Side-chain changes in a nanobody designed against a Single Cache domain-containing protein

The target was a Single Cache domain-containing protein from Burkholderiales.

Target sequence: MKLKSFVWSLAFVAVAAVAQERGTKEEAVAMADAAVAHAKSVGPDQAFKDFTDKGNATWHKKDLYVFVNGHDGMTKAHGANDKLVGKNMLALKDQDGKPFIQEMGDLSKKSGSGWVEYEWAHPQTKKAEGKATYVKKLSNFDGYVGVGIYR

Starting nanobody, numbered sequentially along the chain: QVQLQESGGGLVQAGGSLRLSCAASGRTDSINTMGWFRQAPGKEREFVAAVVLIVGITYYADSVKGRFTISRDNAKNTVFLQMNSLKPEDTAVYYCAGSKLMARGITEEDFDYWGKGTQVTVSS

Here is the predicted structure of the unmutated complex.
Amino acid sequence: MKLKSFVWSLAFVAVAAVAQERGTKEEAVAMADAAVAHAKSVGPDQAFKDFTDKGNATWHKKDLYVFVNGHDGMTKAHGANDKLVGKNMLALKDQDGKPFIQEMGDLSKKSGSGWVEYEWAHPQTKKAEGKATYVKKLSNFDGYVGVGIYR
Amino acid sequence: QVQLQESGGGLVQAGGSLRLSCAASGRTDSINTMGWFRQAPGKEREFVAAVVLIVGITYYADSVKGRFTISRDNAKNTVFLQMNSLKPEDTAVYYCAGSKLMARGITEEDFDYWGKGTQVTVSS
Repeated sequence: MKLKSFVWSLAFVAVAAVAQERGTKEEAVAMADAAVAHAKSVGPDQAFKDFTDKGNATWHKKDLYVFVNGHDGMTKAHGANDKLVGKNMLALKDQDGKPFIQEMGDLSKKSGSGWVEYEWAHPQTKKAEGKATYVKKLSNFDGYVGVGIYR
Repeated sequence: QVQLQESGGGLVQAGGSLRLSCAASGRTDSINTMGWFRQAPGKEREFVAAVVLIVGITYYADSVKGRFTISRDNAKNTVFLQMNSLKPEDTAVYYCAGSKLMARGITEEDFDYWGKGTQVTVSS
């Protein structure tokens, strides 16, 4: 009852917390689709404010959030880190030298949408983790939305 | 008007560890990347490690991967270089550097601000 019960209680709490915080591939695509439609409905300026607002529950579910980059690499909205807004991220590379921002822009231009894999800080743990981001081209702004899942 | 102050250099035996610190002061809001270069006697100054401050992405020279770790404390405008498994060829003056670029800066030309350097000596 003593050591055995204590260990069981700790393991239960940790597992439950982690299992409920991760978005799925399908949820990320759905959120990106909704983000593009929202930008078309309310205009880019208002939509980008909505995505950046950390208190906006529509655009912040589980560990999912929306960001927007111009095709020039300028961040226009970021649901996890508003300090990135106004920074040009085009020259960024991950630890393996992957130019993931350039790849997102190229993919959105060539295909309209798709997935890019790279490393990025998780919004809860603040640690770099593997991330797959679905990008989708905006119809009324020269850029794209992105919604990522962590592996 | 950015100033970079290194500390933590010294003499250490091969296989040992040393931690360098670099505190940034002045108009630090202009610094997007901080890093370390080193220069051994008779050699050109070479890149060691860097971190893009706001996003935390790190870069390392091949010669130090797995042995050195760059980290940051954004509240104190400070970066650190933890140097483990030190070798005699790590002997150099280590310079802290700061860049306005939000990018991988691995050459001297990519960095705008420089410290005065701190000596690291690794004895056999």

All structures and changes in binding described here were predicted by computation, not measured.

1. Binder Asn32, in CDR1, was changed to Gln, and Ala103, in CDR3, to Leu. They had respectively hydrogen-bonded to target Lys87 and rested against target Ala91. The variant scored below the baseline, which was still the starting design. No reliable pose emerged, so crowding by either longer side chain was only a possibility.

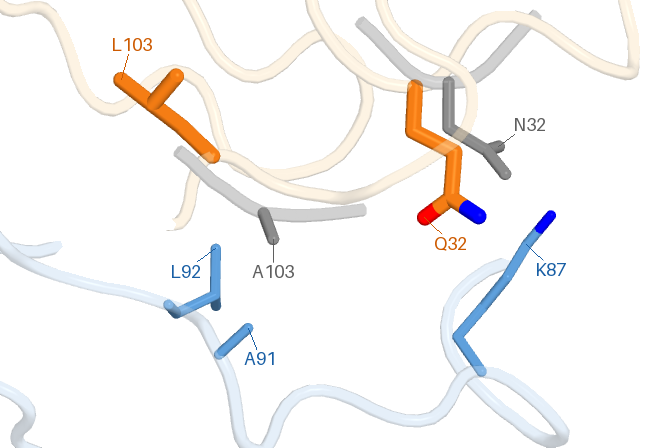
Asn32 to Gln and Ala103 to Leu near target Lys87, Ala91 and Leu92, with old side chains gray, new ones orange and target residues blue. Each close-up shows one of several predicted models, with close polar atoms joined by dashes; the description keeps to bonds found in a majority of the models.

2. In the binder's CDR2, Val52 became Phe and Ile57 became Tyr. Both had touched target Leu92, and Ile57 also met Asp94, Phe100 and Trp120. The pair was predicted to be harmful. The binder could not be placed with confidence; the rings may have been too bulky for this largely hydrophobic patch.

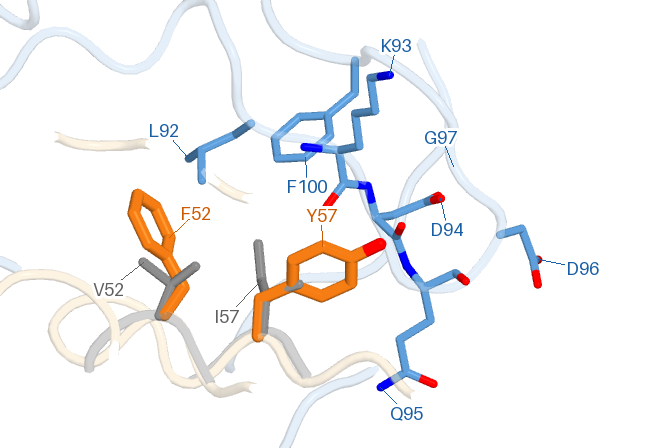
Val52 to Phe and Ile57 to Tyr, laid onto the earlier design's pose, near target Leu92, Asp94 and Phe100.

3. Binder Met102, lying against target Lys87 and Met89, was changed to Leu, and Arg104, which grazed target Ala91 and Gly97, to Met. This CDR3 variant scored below the baseline. Its pose was uncertain, leaving the altered shape at 102 and the lost charge at 104 as unresolved explanations.

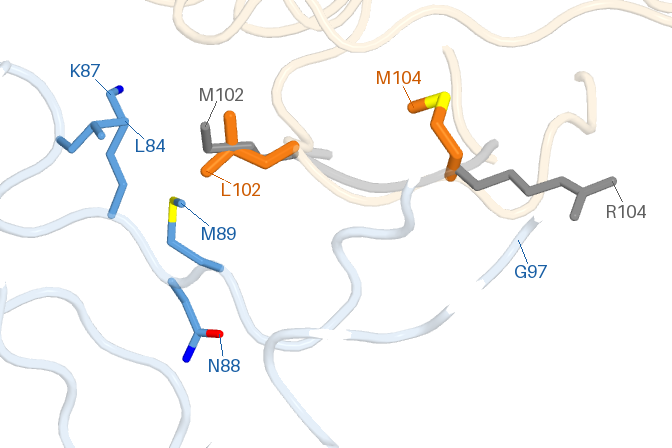
Met102 to Leu and Arg104 to Met beside target Lys87, Met89 and Gly97.

4. The next variant combined Ala103 to Phe with Arg104 to Thr, at binder positions that had contacted target Ala91, the arginine only lightly. The prediction was that these changes were harmful. No dependable pose resulted, though a rigid ring might have fitted poorly where a methyl group had sufficed.

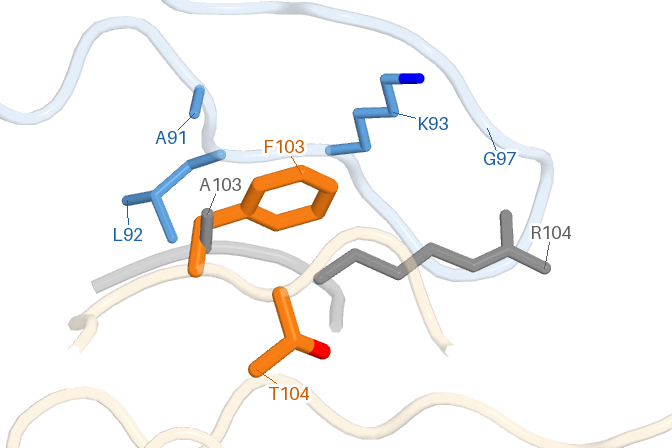
Ala103 to Phe and Arg104 to Thr near target Ala91, Lys93 and Gly97.

5. Binder Val55, in CDR2, was changed to Thr, and the lightly engaged Arg104 to Lys. The valine had sat against target Leu84 and Trp120. The result scored below the baseline, and its placement was unclear. Threonine resembles valine in shape, but its hydroxyl may have been unwelcome among nonpolar neighbours.

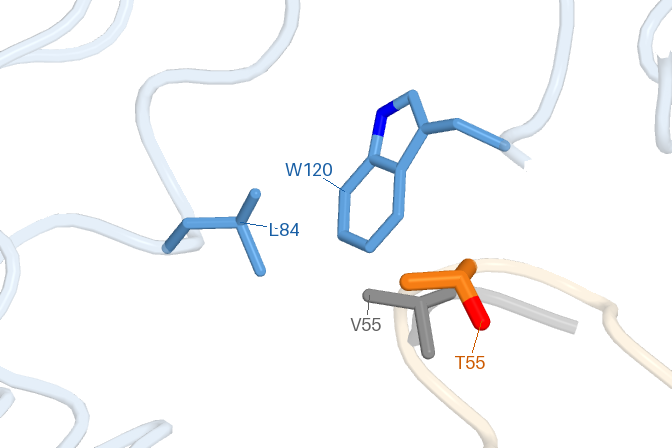
Val55 to Thr beside target Leu84 and Trp120.

6. Two CDR3 changes followed, Met102 to Ile and Phe111 to Tyr. The methionine had touched target Lys87 and Met89, while the phenylalanine had no persistent target contact. Scoring above the baseline, this variant replaced it. Ile102 kept the Lys87 contact, Tyr111 stayed unengaged, and binder Arg104 gained packing against target Lys93. However, binder Asn32 lost its hydrogen bond, and Ile57 left target Asp94 and Phe100. These contacts did not readily explain the gain.

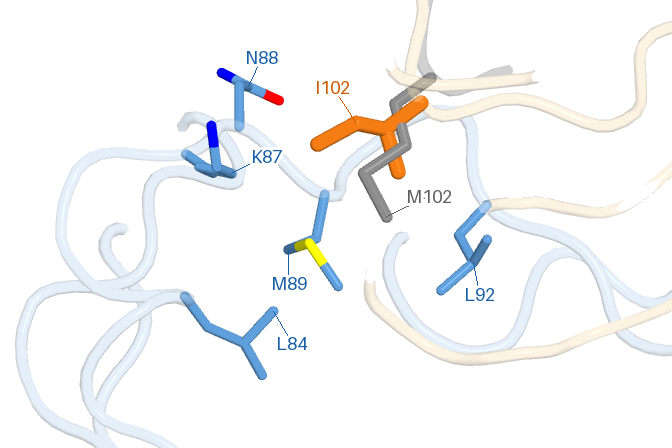
Met102 to Ile among target Lys87, Met89 and Leu92.

7. Binder Val55 was changed to Gly and Ile57 to Val. In the new baseline, the former met target Leu10 and Leu84, and the latter Leu92 and Trp120. The variant scored far below the baseline. It had no trustworthy pose, plausibly because both changes removed hydrophobic surface and glycine also loosened the loop.

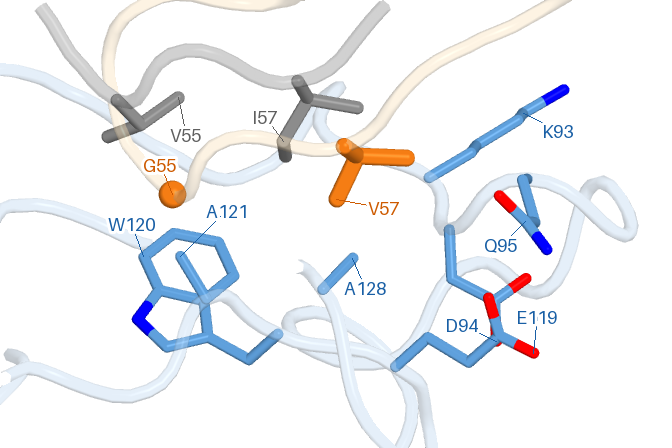
Val55 to Gly and Ile57 to Val near target Glu119, Trp120 and Ala121.

8. Val55 to Ile and Ile57 to Leu, at the same hydrophobic contacts, were joined by Tyr59 to Arg. The binder's tyrosine had hydrogen-bonded to the backbone of target Lys93 and leaned on Gln95. Together they were predicted to be harmful. In a shifted pose, Ile55 met target Leu84 and Trp120, Leu57 met Glu119 and Trp120, and Arg59 only brushed Gln95. Binder Val52 and Arg104 also lost packing. Weaker anchoring along the target's Leu92–Gln95 loop was a likely cause.

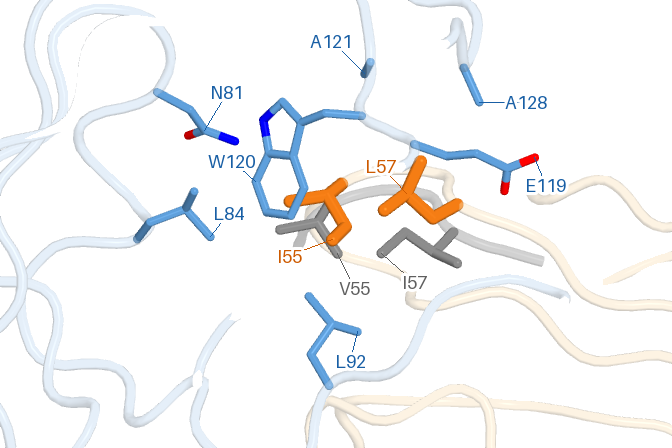
Val55 to Ile and Ile57 to Leu near target Leu84, Leu92, Glu119 and Trp120.

9. Binder Val55, against target Leu10 and Leu84, became Thr, while Ile57, against Leu92 and Trp120, became Val. This combination fell far below the baseline in score. No pose was convincing. Added polarity at 55 and shorter reach at 57 could each have weakened the hydrophobic contact.

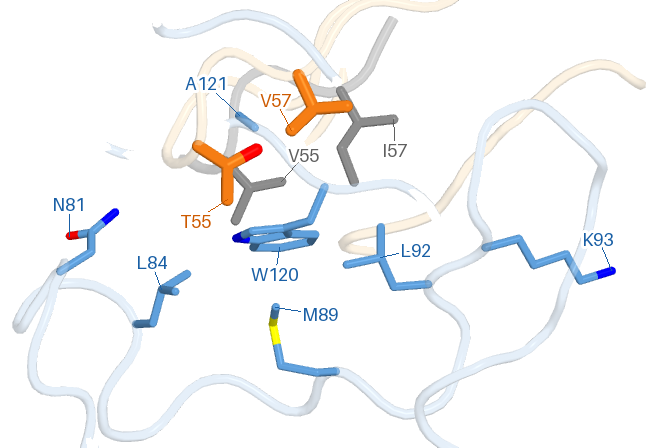
Val55 to Thr and Ile57 to Val near target Leu84, Leu92 and Trp120.

10. Thr58 to Tyr, in CDR2, was paired with Ala103 to Met. These binder residues had only skimmed target Gln95 and Ala91, respectively. The variant scored below the baseline. The backbone of Tyr58 hydrogen-bonded to Gln95 and Met103 packed against Ala91, but binder Val52 lost its packing with target Leu92. The new contacts brought no net benefit, for reasons that remained unclear.

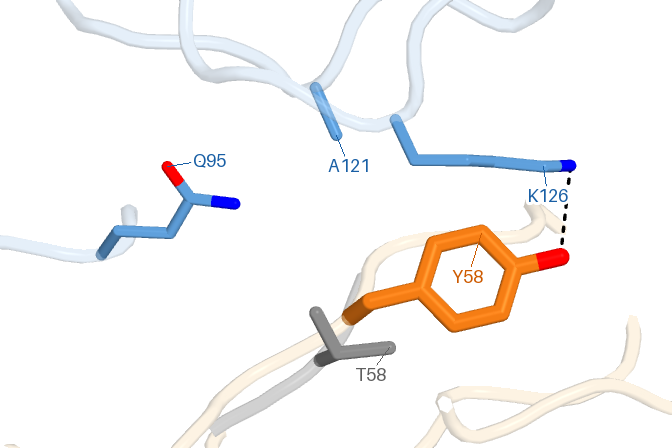
Thr58 to Tyr near target Gln95, Ala121 and Lys126.

11. Binder Ile54 was changed to Leu and Val55 to Ile. Both CDR2 residues had touched target Leu84, and the valine also Leu10. The changes were predicted to be helpful and entered the baseline. Leu54 lay against target Lys83, Leu84 and Lys87, with a backbone hydrogen bond to Asn81, while Ile55 reached Leu84, Met89 and Trp120. Binder Ile102 took up packing with target Leu92 as Val52 lost it, and Ala103 settled against Ala91. Fuller coverage of the nonpolar surface probably contributed.

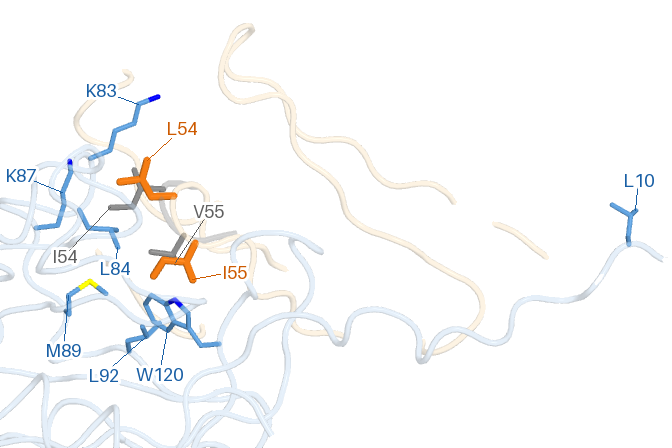
Ile54 to Leu and Val55 to Ile among target Lys83, Leu84, Lys87, Met89 and Trp120.

12. Binder Leu54, with its contacts to target Asn81, Lys83, Leu84 and Lys87, became Phe, and Ala103, against target Ala91, became Pro. The score was far below the baseline's, and no credible pose was found. The ring may have overfilled leucine's site, or proline may have distorted CDR3.

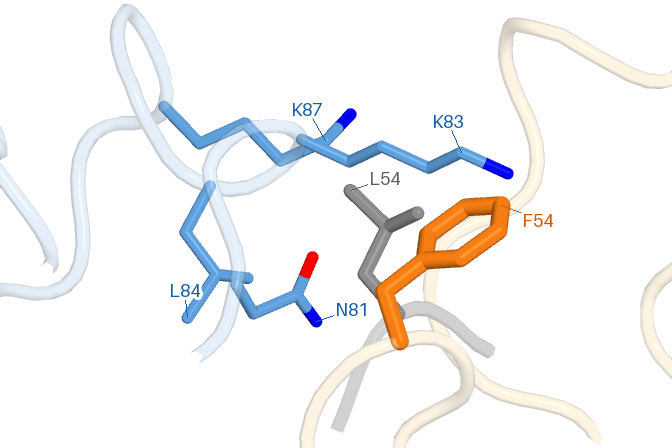
Leu54 to Phe beside target Asn81, Lys83, Leu84 and Lys87.

13. In CDR3, Lys100 was changed to Pro, Ile102 back to Met, and Arg104 to Val. The lysine had no steady contact, and the arginine skirted the target's Ala91–Gly97 loop. Ile102 had touched target Lys87, Met89 and Leu92, with a backbone-to-backbone hydrogen bond to the last. The set was predicted to be strongly harmful. Met102 kept only Lys87 and Met89, and neither Pro100 nor Val104 engaged the target. Although binder Ile55 gained target Leu92 and Ile57 gained Phe100, CDR3's weaker hold may have mattered more.

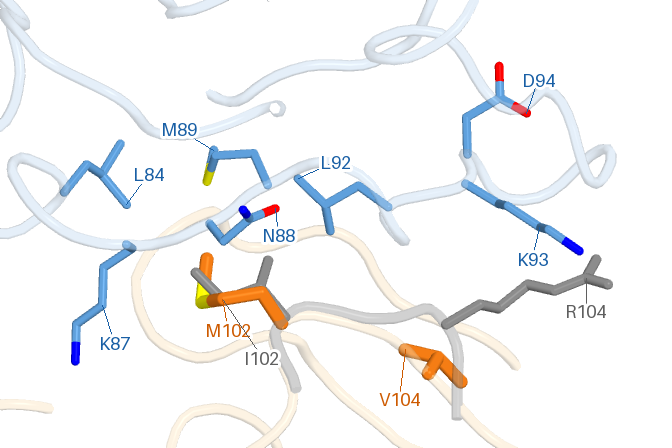
Ile102 to Met and Arg104 to Val near target Lys87, Met89, Leu92 and Lys93.

14. Ile102 to Met, at the same site by target Lys87, Met89 and Leu92, was next combined with Val52 to Asn, where the binder had only grazed Leu92. The variant scored below the baseline. Asn52 remained marginal and Met102 retained only Met89. Binder Ile55 gained target Leu92, but Leu54 lost Lys83, Ala103 lost Ala91, and Thr58 lost a backbone hydrogen bond to Gln95. Flexible methionine perhaps seated the loop less firmly than isoleucine.

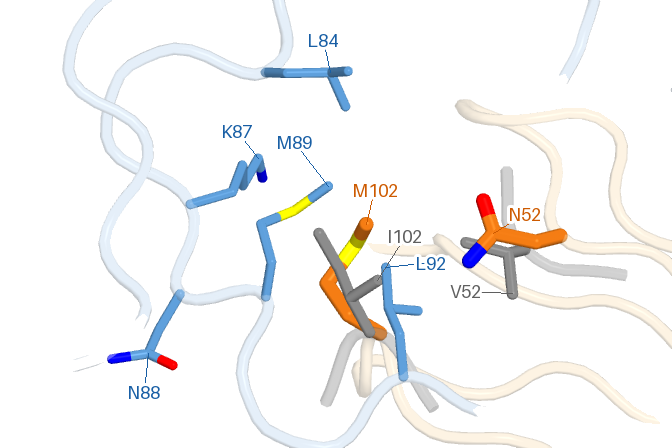
Ile102 to Met and Val52 to Asn near target Lys87, Met89 and Leu92.

15. Binder Asn32 was changed to Asp, Ala103 to Thr and Arg104 to Tyr. In the current baseline, Asn32 hydrogen-bonded to target Lys87, Ala103 rested on Ala91, and Arg104 loosely followed the adjoining loop. The variant scored above the baseline and was retained. Asp32 packed against Lys87 and formed a salt bridge with it, Thr103 only brushed Ala91, and Tyr104 lay against Lys93 and Gly97. Charge pairing and the ring's flat surface were both plausible contributors, though neither was tested alone.

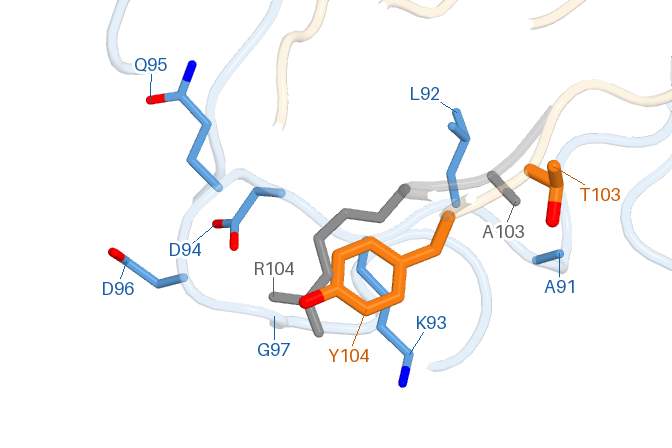
Ala103 to Thr and Arg104 to Tyr beside target Ala91, Lys93 and Gly97.

Variant 15 was the best design overall, scoring far above the start, with a moderately confident predicted interface. It carried Asn32 to Asp, Ile54 to Leu, Val55 to Ile, Met102 to Ile, Ala103 to Thr, Arg104 to Tyr and Phe111 to Tyr.

Final sequence: QVQLQESGGGLVQAGGSLRLSCAASGRTDSIDTMGWFRQAPGKEREFVAAVVLLIGITYYADSVKGRFTISRDNAKNTVFLQMNSLKPEDTAVYYCAGSKLITYGITEEDYDYWGKGTQVTVSS

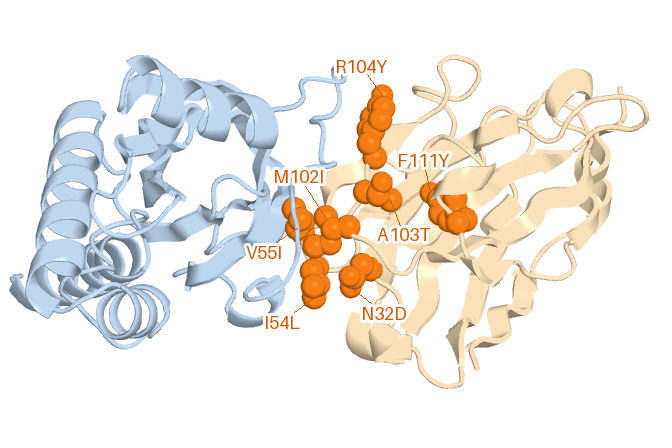
The final complex, with the target pale blue, the binder pale orange and side chains differing from the start as orange spheres.

Because changes were always made in groups, preferences at single positions remained inferences. The predictions favored branched aliphatic binder residues, Leu54, Ile55, Ile57 and Ile102, over the hydrophobic surface of target Leu84, Met89, Leu92 and Trp120. Around this core they favored an acid at binder position 32 facing target Lys87, and tyrosine at 104 against target Lys93 and Gly97. Binder Thr58 and Tyr59 were best left in place, hydrogen-bonding to target Gln95 and the Lys93 backbone, respectively.

The predictions disfavored variants with Gly or Thr at binder position 55, replacements for Val52 or Ile57, Phe at 54, Leu or a return to Met at 102, large residues at 103, or proline at 100 or 103. On this evidence, the target was best matched by close-fitting aliphatic side chains bordered by well-paired polar groups.